The target is the putative regulatory protein HPQ03_16430.

Target sequence: MEQNLLSIGFGSTVVADRVVAIVSPNSAPMKRLKDEAKKDKRLIDATHGRRTRAIIIMDSNHIVLSAIQAETVSQRYSTL

Starting nanobody (VHH), numbered sequentially along the chain: DVQLVESGGGLVQAGGSLRLSCAASGFTSRIFFMYWGRQAPGKGREWVSGIILVGGNTYYASSVKGRFTISRDNAKNTLYLQMNNLKPEDTALYYCATLLRNGRSGYVDDEYWGQGTQVTVSS

Nothing here is measured: the structures are predicted, and every binding outcome is inferred from them.

The first design makes the change F33L in CDR1, where the phenylalanine rests against target M30 and L33. It is predicted to bind worse, so the starting nanobody remains the current lead. The leucine only grazes target L33, and binder S105 loses touch with target S74. The smaller side chain probably covers this helix less well.

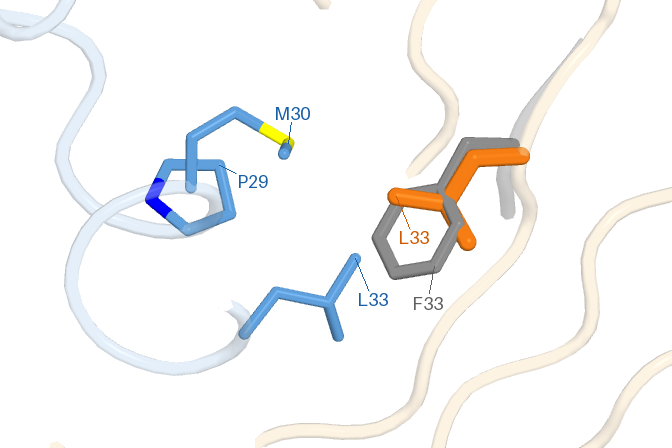
F33L beside target P29, M30 and L33, with the old side chain gray, the new one orange and target residues blue. The close-ups each come from a single predicted structure, whose polar contacts are dashed; a bond that most other predictions lack is treated as absent in the text.

V54A trims a CDR2 valine that has no stable contact with the target. The predicted effect is neutral, and the change is not kept. Alanine makes no lasting contact either, so there seems little to lose here.

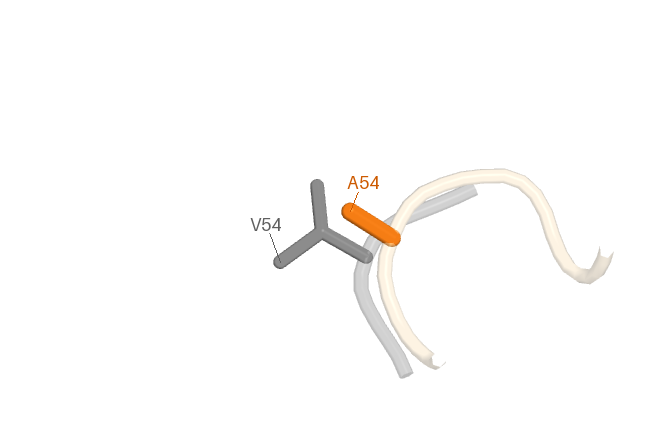
V54A, with no target residue near enough to draw.

The next design pairs Y35F with R101F. Binder Y35 touches target P29, while R101 in CDR3 lies against target V20 and hydrogen-bonds to its backbone. Predicted binding is far worse, and both changes are dropped. The nanobody can no longer be placed reliably on the target. Phenylalanine cannot supply the arginine's hydrogen bond, a plausible cause, though the changes are not tested separately.

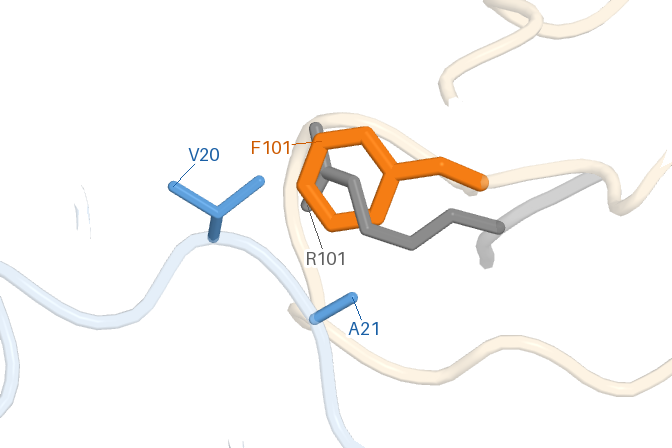
R101F with target V20 and A21.

F33I comes with N57S, replacing the ring on target M30 and L33 and a CDR2 asparagine that touches target N61. This design is predicted to bind far worse and is set aside. Its position on the target is uncertain. Together with F33L, it suggests that binder position 33 prefers an aromatic ring, although N57S may contribute.

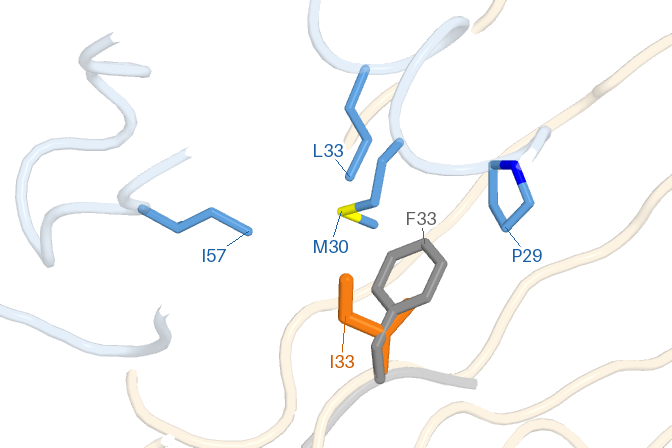
F33I with target P29, M30, L33 and I57.

F32Q and Y107H alter two aromatic residues. F32 in CDR1 sits against target A21, M30 and I57, and Y107 in CDR3 meets target I22, A70, E71 and S74, with a hydrogen bond to E71. The predicted effect is strongly negative, leaving the current lead in place. No dependable arrangement emerges, perhaps because both replacements bring more polar groups to largely nonpolar surfaces.

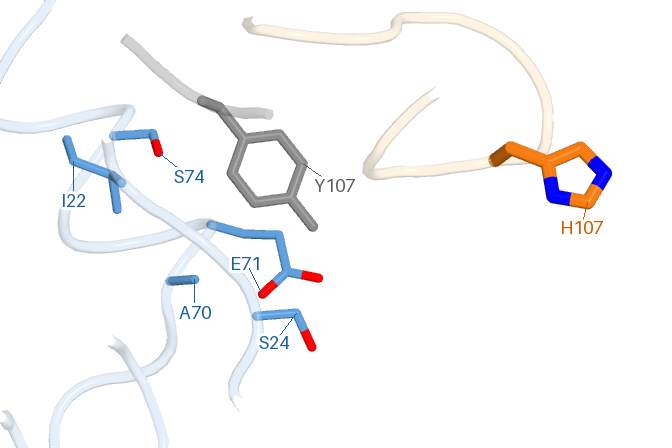
Y107H laid onto the earlier design's pose, with target I22, A70, E71 and S74.

F32V shrinks the side chain on target A21, M30 and I57, while R101W replaces the arginine bonded to the backbone of target V20. The pair is predicted to bind far worse and is discarded. The complex is too uncertain to read contacts from. Valine may underfill its site, and the rigid tryptophan may fail to reproduce the arginine's bond.

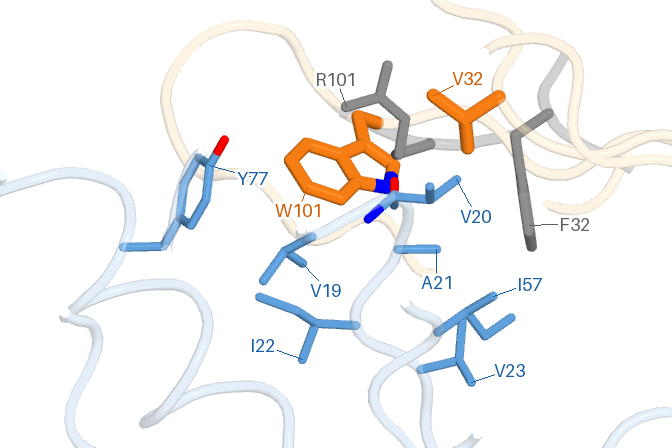
R101W and F32V with target V20, A21, I22 and I57.

S105T and Y107L both fall in CDR3, where the serine touches target S74 and the tyrosine spans target I22, A70, E71 and S74. This design is predicted to bind better and becomes the current lead. T105 reaches target S78 as well as S74. L107 keeps target I22, A70 and S74 but gives up E71, which suggests that nonpolar fit matters more here than the tyrosine's hydrogen bond.

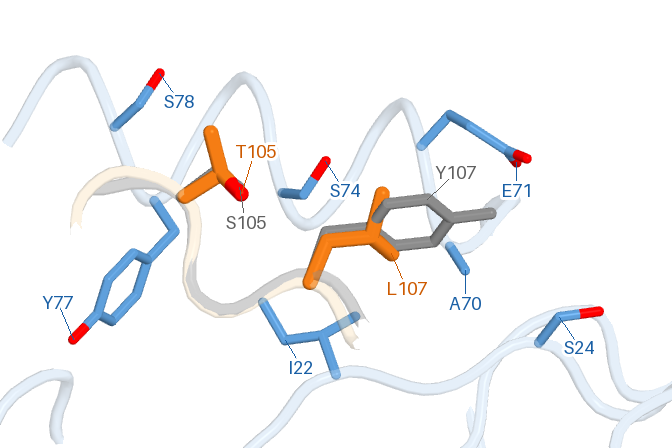
Y107L and S105T with target I22, A70, E71, S74 and S78.

F32R puts an arginine where the phenylalanine meets target A21, M30 and I57. The predicted effect is large and negative, so F32 stays. The nanobody has no well-defined placement, and the likely reason is the cost of burying a charge in a hydrophobic patch.

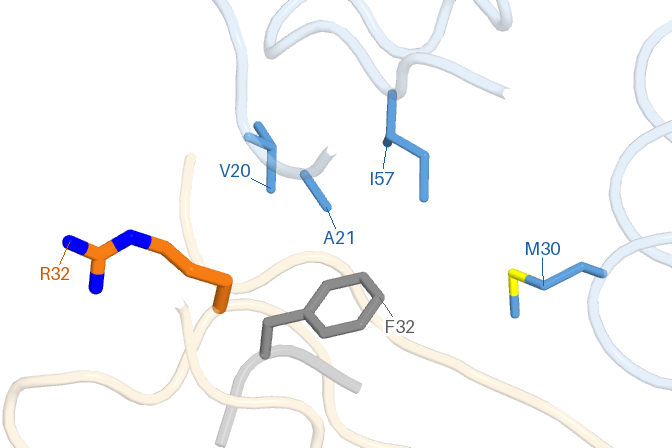
F32R with target V20, A21, M30 and I57.

L107G removes the side chain lying on target I22, A70 and S74, and V108I enlarges a valine that touches target V23 and shares a backbone hydrogen bond with target I22. Predicted binding falls sharply, and neither change is kept. The new contacts cannot be assigned with confidence. Glycine probably sacrifices packing and loosens the loop, but crowding by isoleucine is also possible.

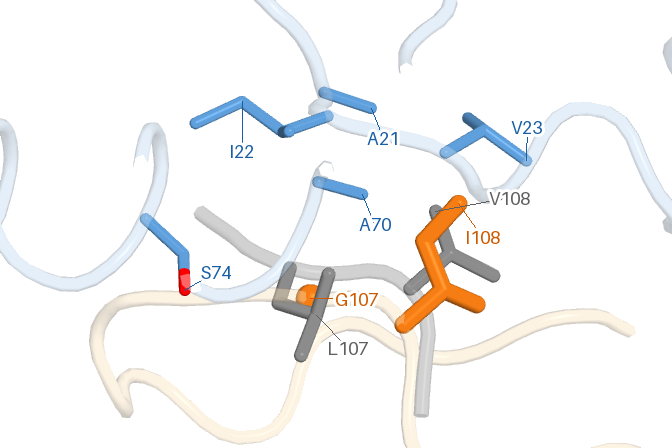
V108I and L107G laid onto the earlier design's pose, with target I22, V23, A70 and S74.

N57Y replaces the CDR2 asparagine that touches target N61. The predicted effect is positive, and the change joins S105T and Y107L in the current lead. The tyrosine lies along target S60 and N61 and hydrogen-bonds to the backbone of target D59. Its length appears to bring more of this target loop within reach.

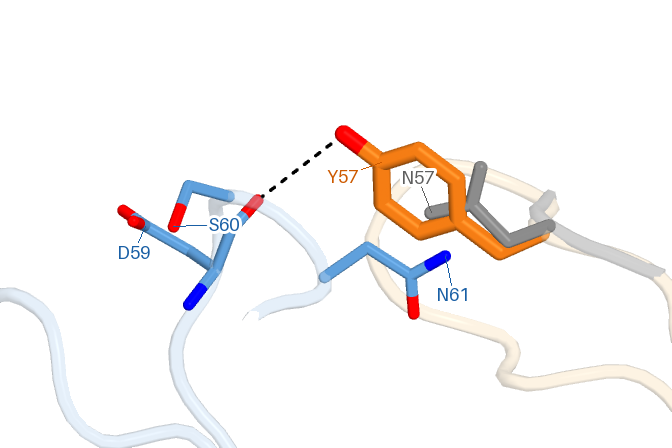
N57Y with target D59, S60 and N61.

Y35P and R101S replace the tyrosine on target P29 and the arginine that now touches target V20 and A21 while bonding to the V20 backbone. The design is predicted to bind far worse and is dropped. Proline still meets target P29, but serine loses the bond and only brushes V20 and A21. Binder T105 trades its packing on target S74 for a backbone hydrogen bond. Losing the arginine's reach is a likely cause, though proline could also distort the nanobody.

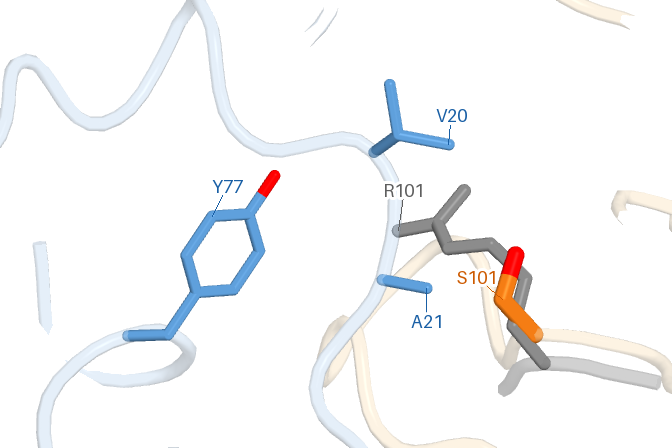
R101S with target V20, A21 and Y77.

G106L adds a side chain to a CDR3 glycine whose contact is a backbone-to-backbone hydrogen bond with target I22. Predicted binding improves, making this the current lead. Leucine preserves the bond and settles against target V19, I22 and Y77, while binder L107 lets go of I22. It probably fills a hydrophobic space that glycine leaves empty.

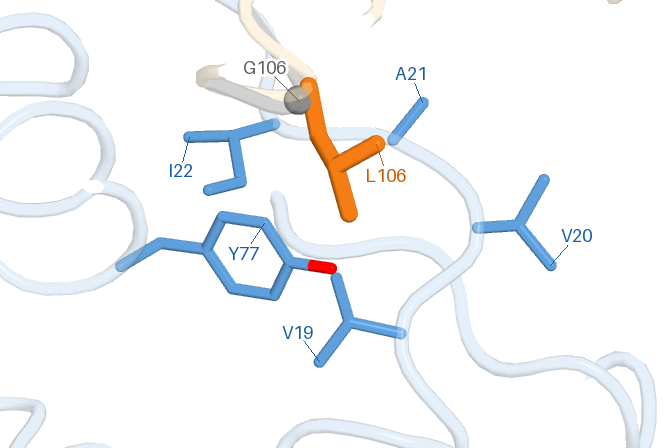
G106L with target V19, I22 and Y77.

The next design combines V54Y and R104I. In the current lead, V54 touches target V20, and R104 both rests on and hydrogen-bonds to target S78. The predicted effect is negative, and the pair is not kept. Y54 contacts target V20 and D59, but I104 only skims target Y77 and S78. Binder L99 leaves target P29, while L107 regains target I22. The lost bond to S78 may outweigh anything the tyrosine adds, though either change could be responsible.

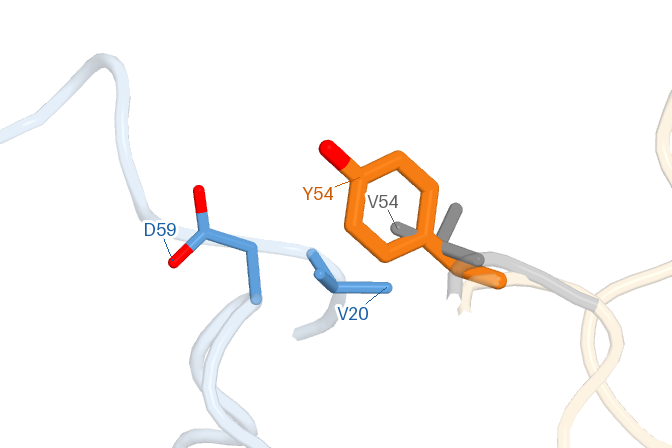
V54Y with target V20 and D59.

F33Y adds a hydroxyl to the ring on target M30 and L33, and L106D replaces the leucine on target V19, I22 and Y77. This design is predicted to bind far worse, so the current lead stands. Y33 retains the ring's contacts. D106 keeps the backbone bond and touches and hydrogen-bonds to target Y77, but no longer packs against V19 or I22, although binder L107 returns to I22. A charge in this nonpolar site seems the likelier cause.

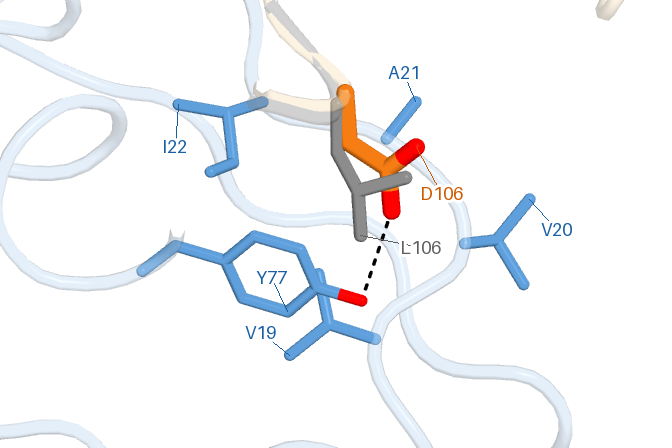
L106D with target V19, I22 and Y77.

L107V shortens the side chain lying against target A70 and S74. The predicted effect is strongly negative, and leucine is retained. Valine reaches only S74, and binder T105 loses its contact with that residue. Hydrophobicity alone seems insufficient without the length to reach target A70.

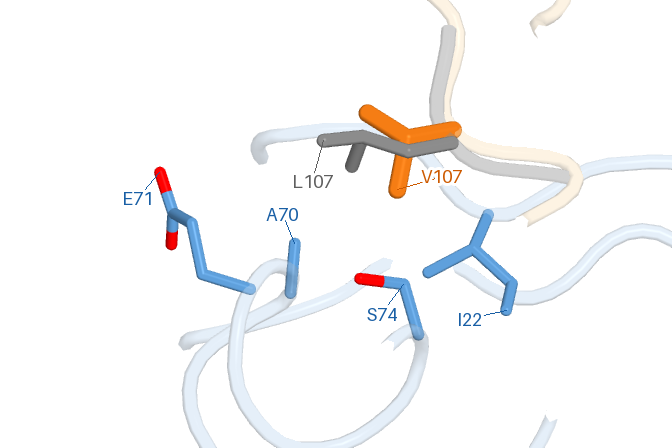
L107V with target I22, A70, E71 and S74.

V108D swaps in aspartate for the valine that touches target V23 and pairs with the backbone of target I22. It is predicted to bind far worse and is discarded. Aspartate makes no consistent contact. Binder L106 shifts from target V19, I22 and Y77 to V23, and binder R104 picks up Y77. The charge appears to pull CDR3 out of its alignment with the target strand.

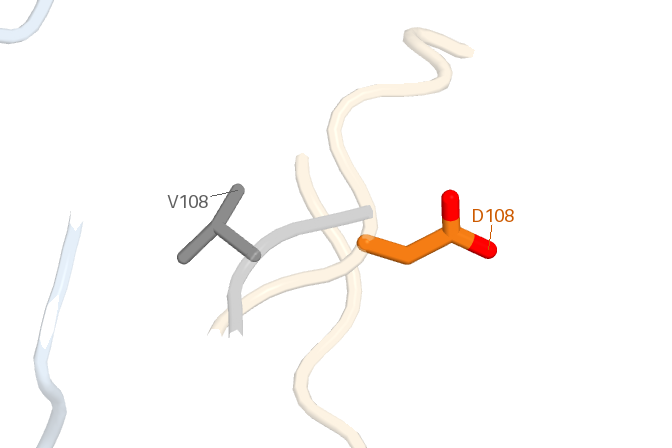
V108D with the old binder laid onto the new pose and no target residue near enough to draw.

Y59N replaces a CDR2 tyrosine that lies on target L33 and E36 and hydrogen-bonds to target N61. Predicted binding is about the same, and the current lead keeps tyrosine. Asparagine retains only the contact with target L33, so the others seem dispensable.

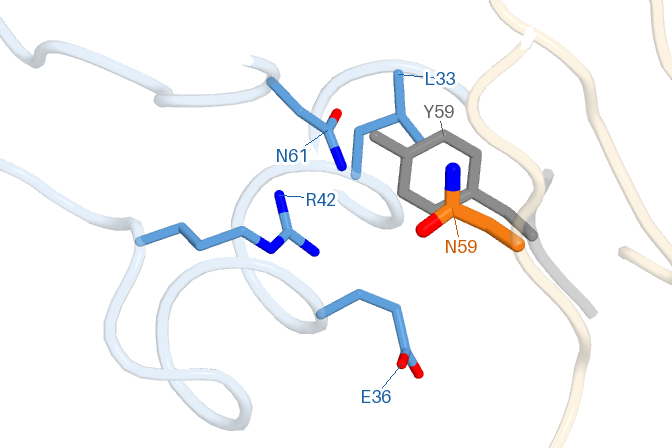
Y59N with target L33, E36, R42 and N61.

T105S restores the original serine where threonine now touches only target S74. The predicted effect is negligible, and T105 stays. Serine makes the same contact, which suggests that Y107L supplies most of the earlier gain from that pair, although the surrounding design has since changed.

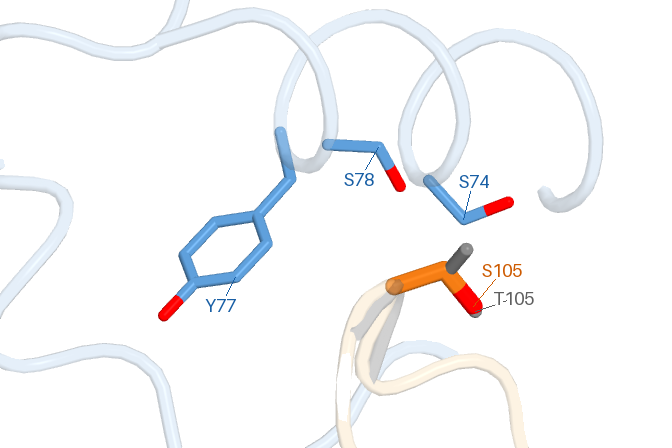
T105S with target S74, Y77 and S78.

Y35L exchanges the tyrosine on target P29 for leucine. The design is predicted to bind about as well as the current lead and is not adopted. Leucine still meets P29, and framework W47 of the binder gains a contact with target L33. A ring seems unnecessary here, which points toward R101 in the earlier paired losses without ruling out harm from Y35P.

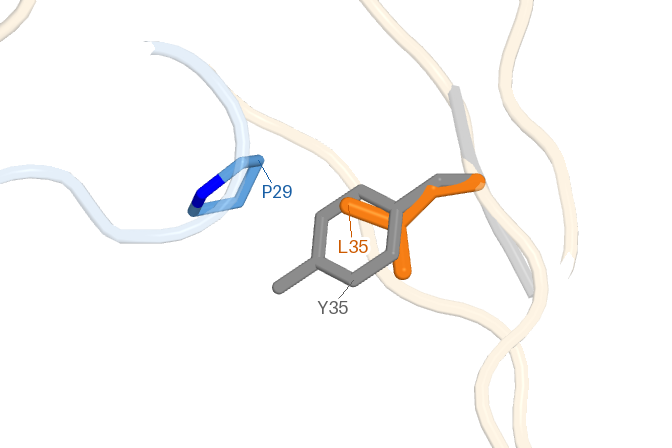
Y35L with target P29.

The best design overall carries N57Y, S105T, G106L and Y107L. It is predicted to bind far better than the starting nanobody, with a confidently modelled interface.

Final sequence: DVQLVESGGGLVQAGGSLRLSCAASGFTSRIFFMYWGRQAPGKGREWVSGIILVGGYTYYASSVKGRFTISRDNAKNTLYLQMNNLKPEDTALYYCATLLRNGRTLLVDDEYWGQGTQVTVSS

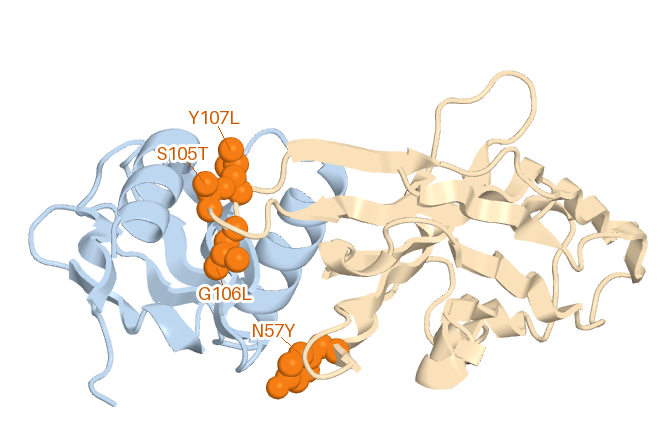
The final complex, with the target pale blue, the binder pale orange and side chains that differ from the start as orange spheres.

The predictions favor a CDR3 that pairs its backbone with target I22 through positions 106 and 108 and surrounds that pairing with nonpolar side chains. Leucine suits 106, against target V19, I22 and Y77. Leucine also suits 107, where it reaches target A70 and S74, and valine suits 108, against target V23. The arginines at binder positions 101 and 104, bonded to the target's V20 backbone and S78, appear worth keeping, though that evidence comes only from paired changes.

In CDR1, the predictions favor phenylalanines at 32 and 33, covering target A21, M30, L33 and I57. In CDR2, they favor tyrosine at 57, beside target S60 and N61. The binder tolerates Y35L, V54A, Y59N and T105S with little predicted effect. The changes to avoid are charges at binder positions 32, 108 and probably 106, and smaller side chains than phenylalanine at 33 or leucine at 107.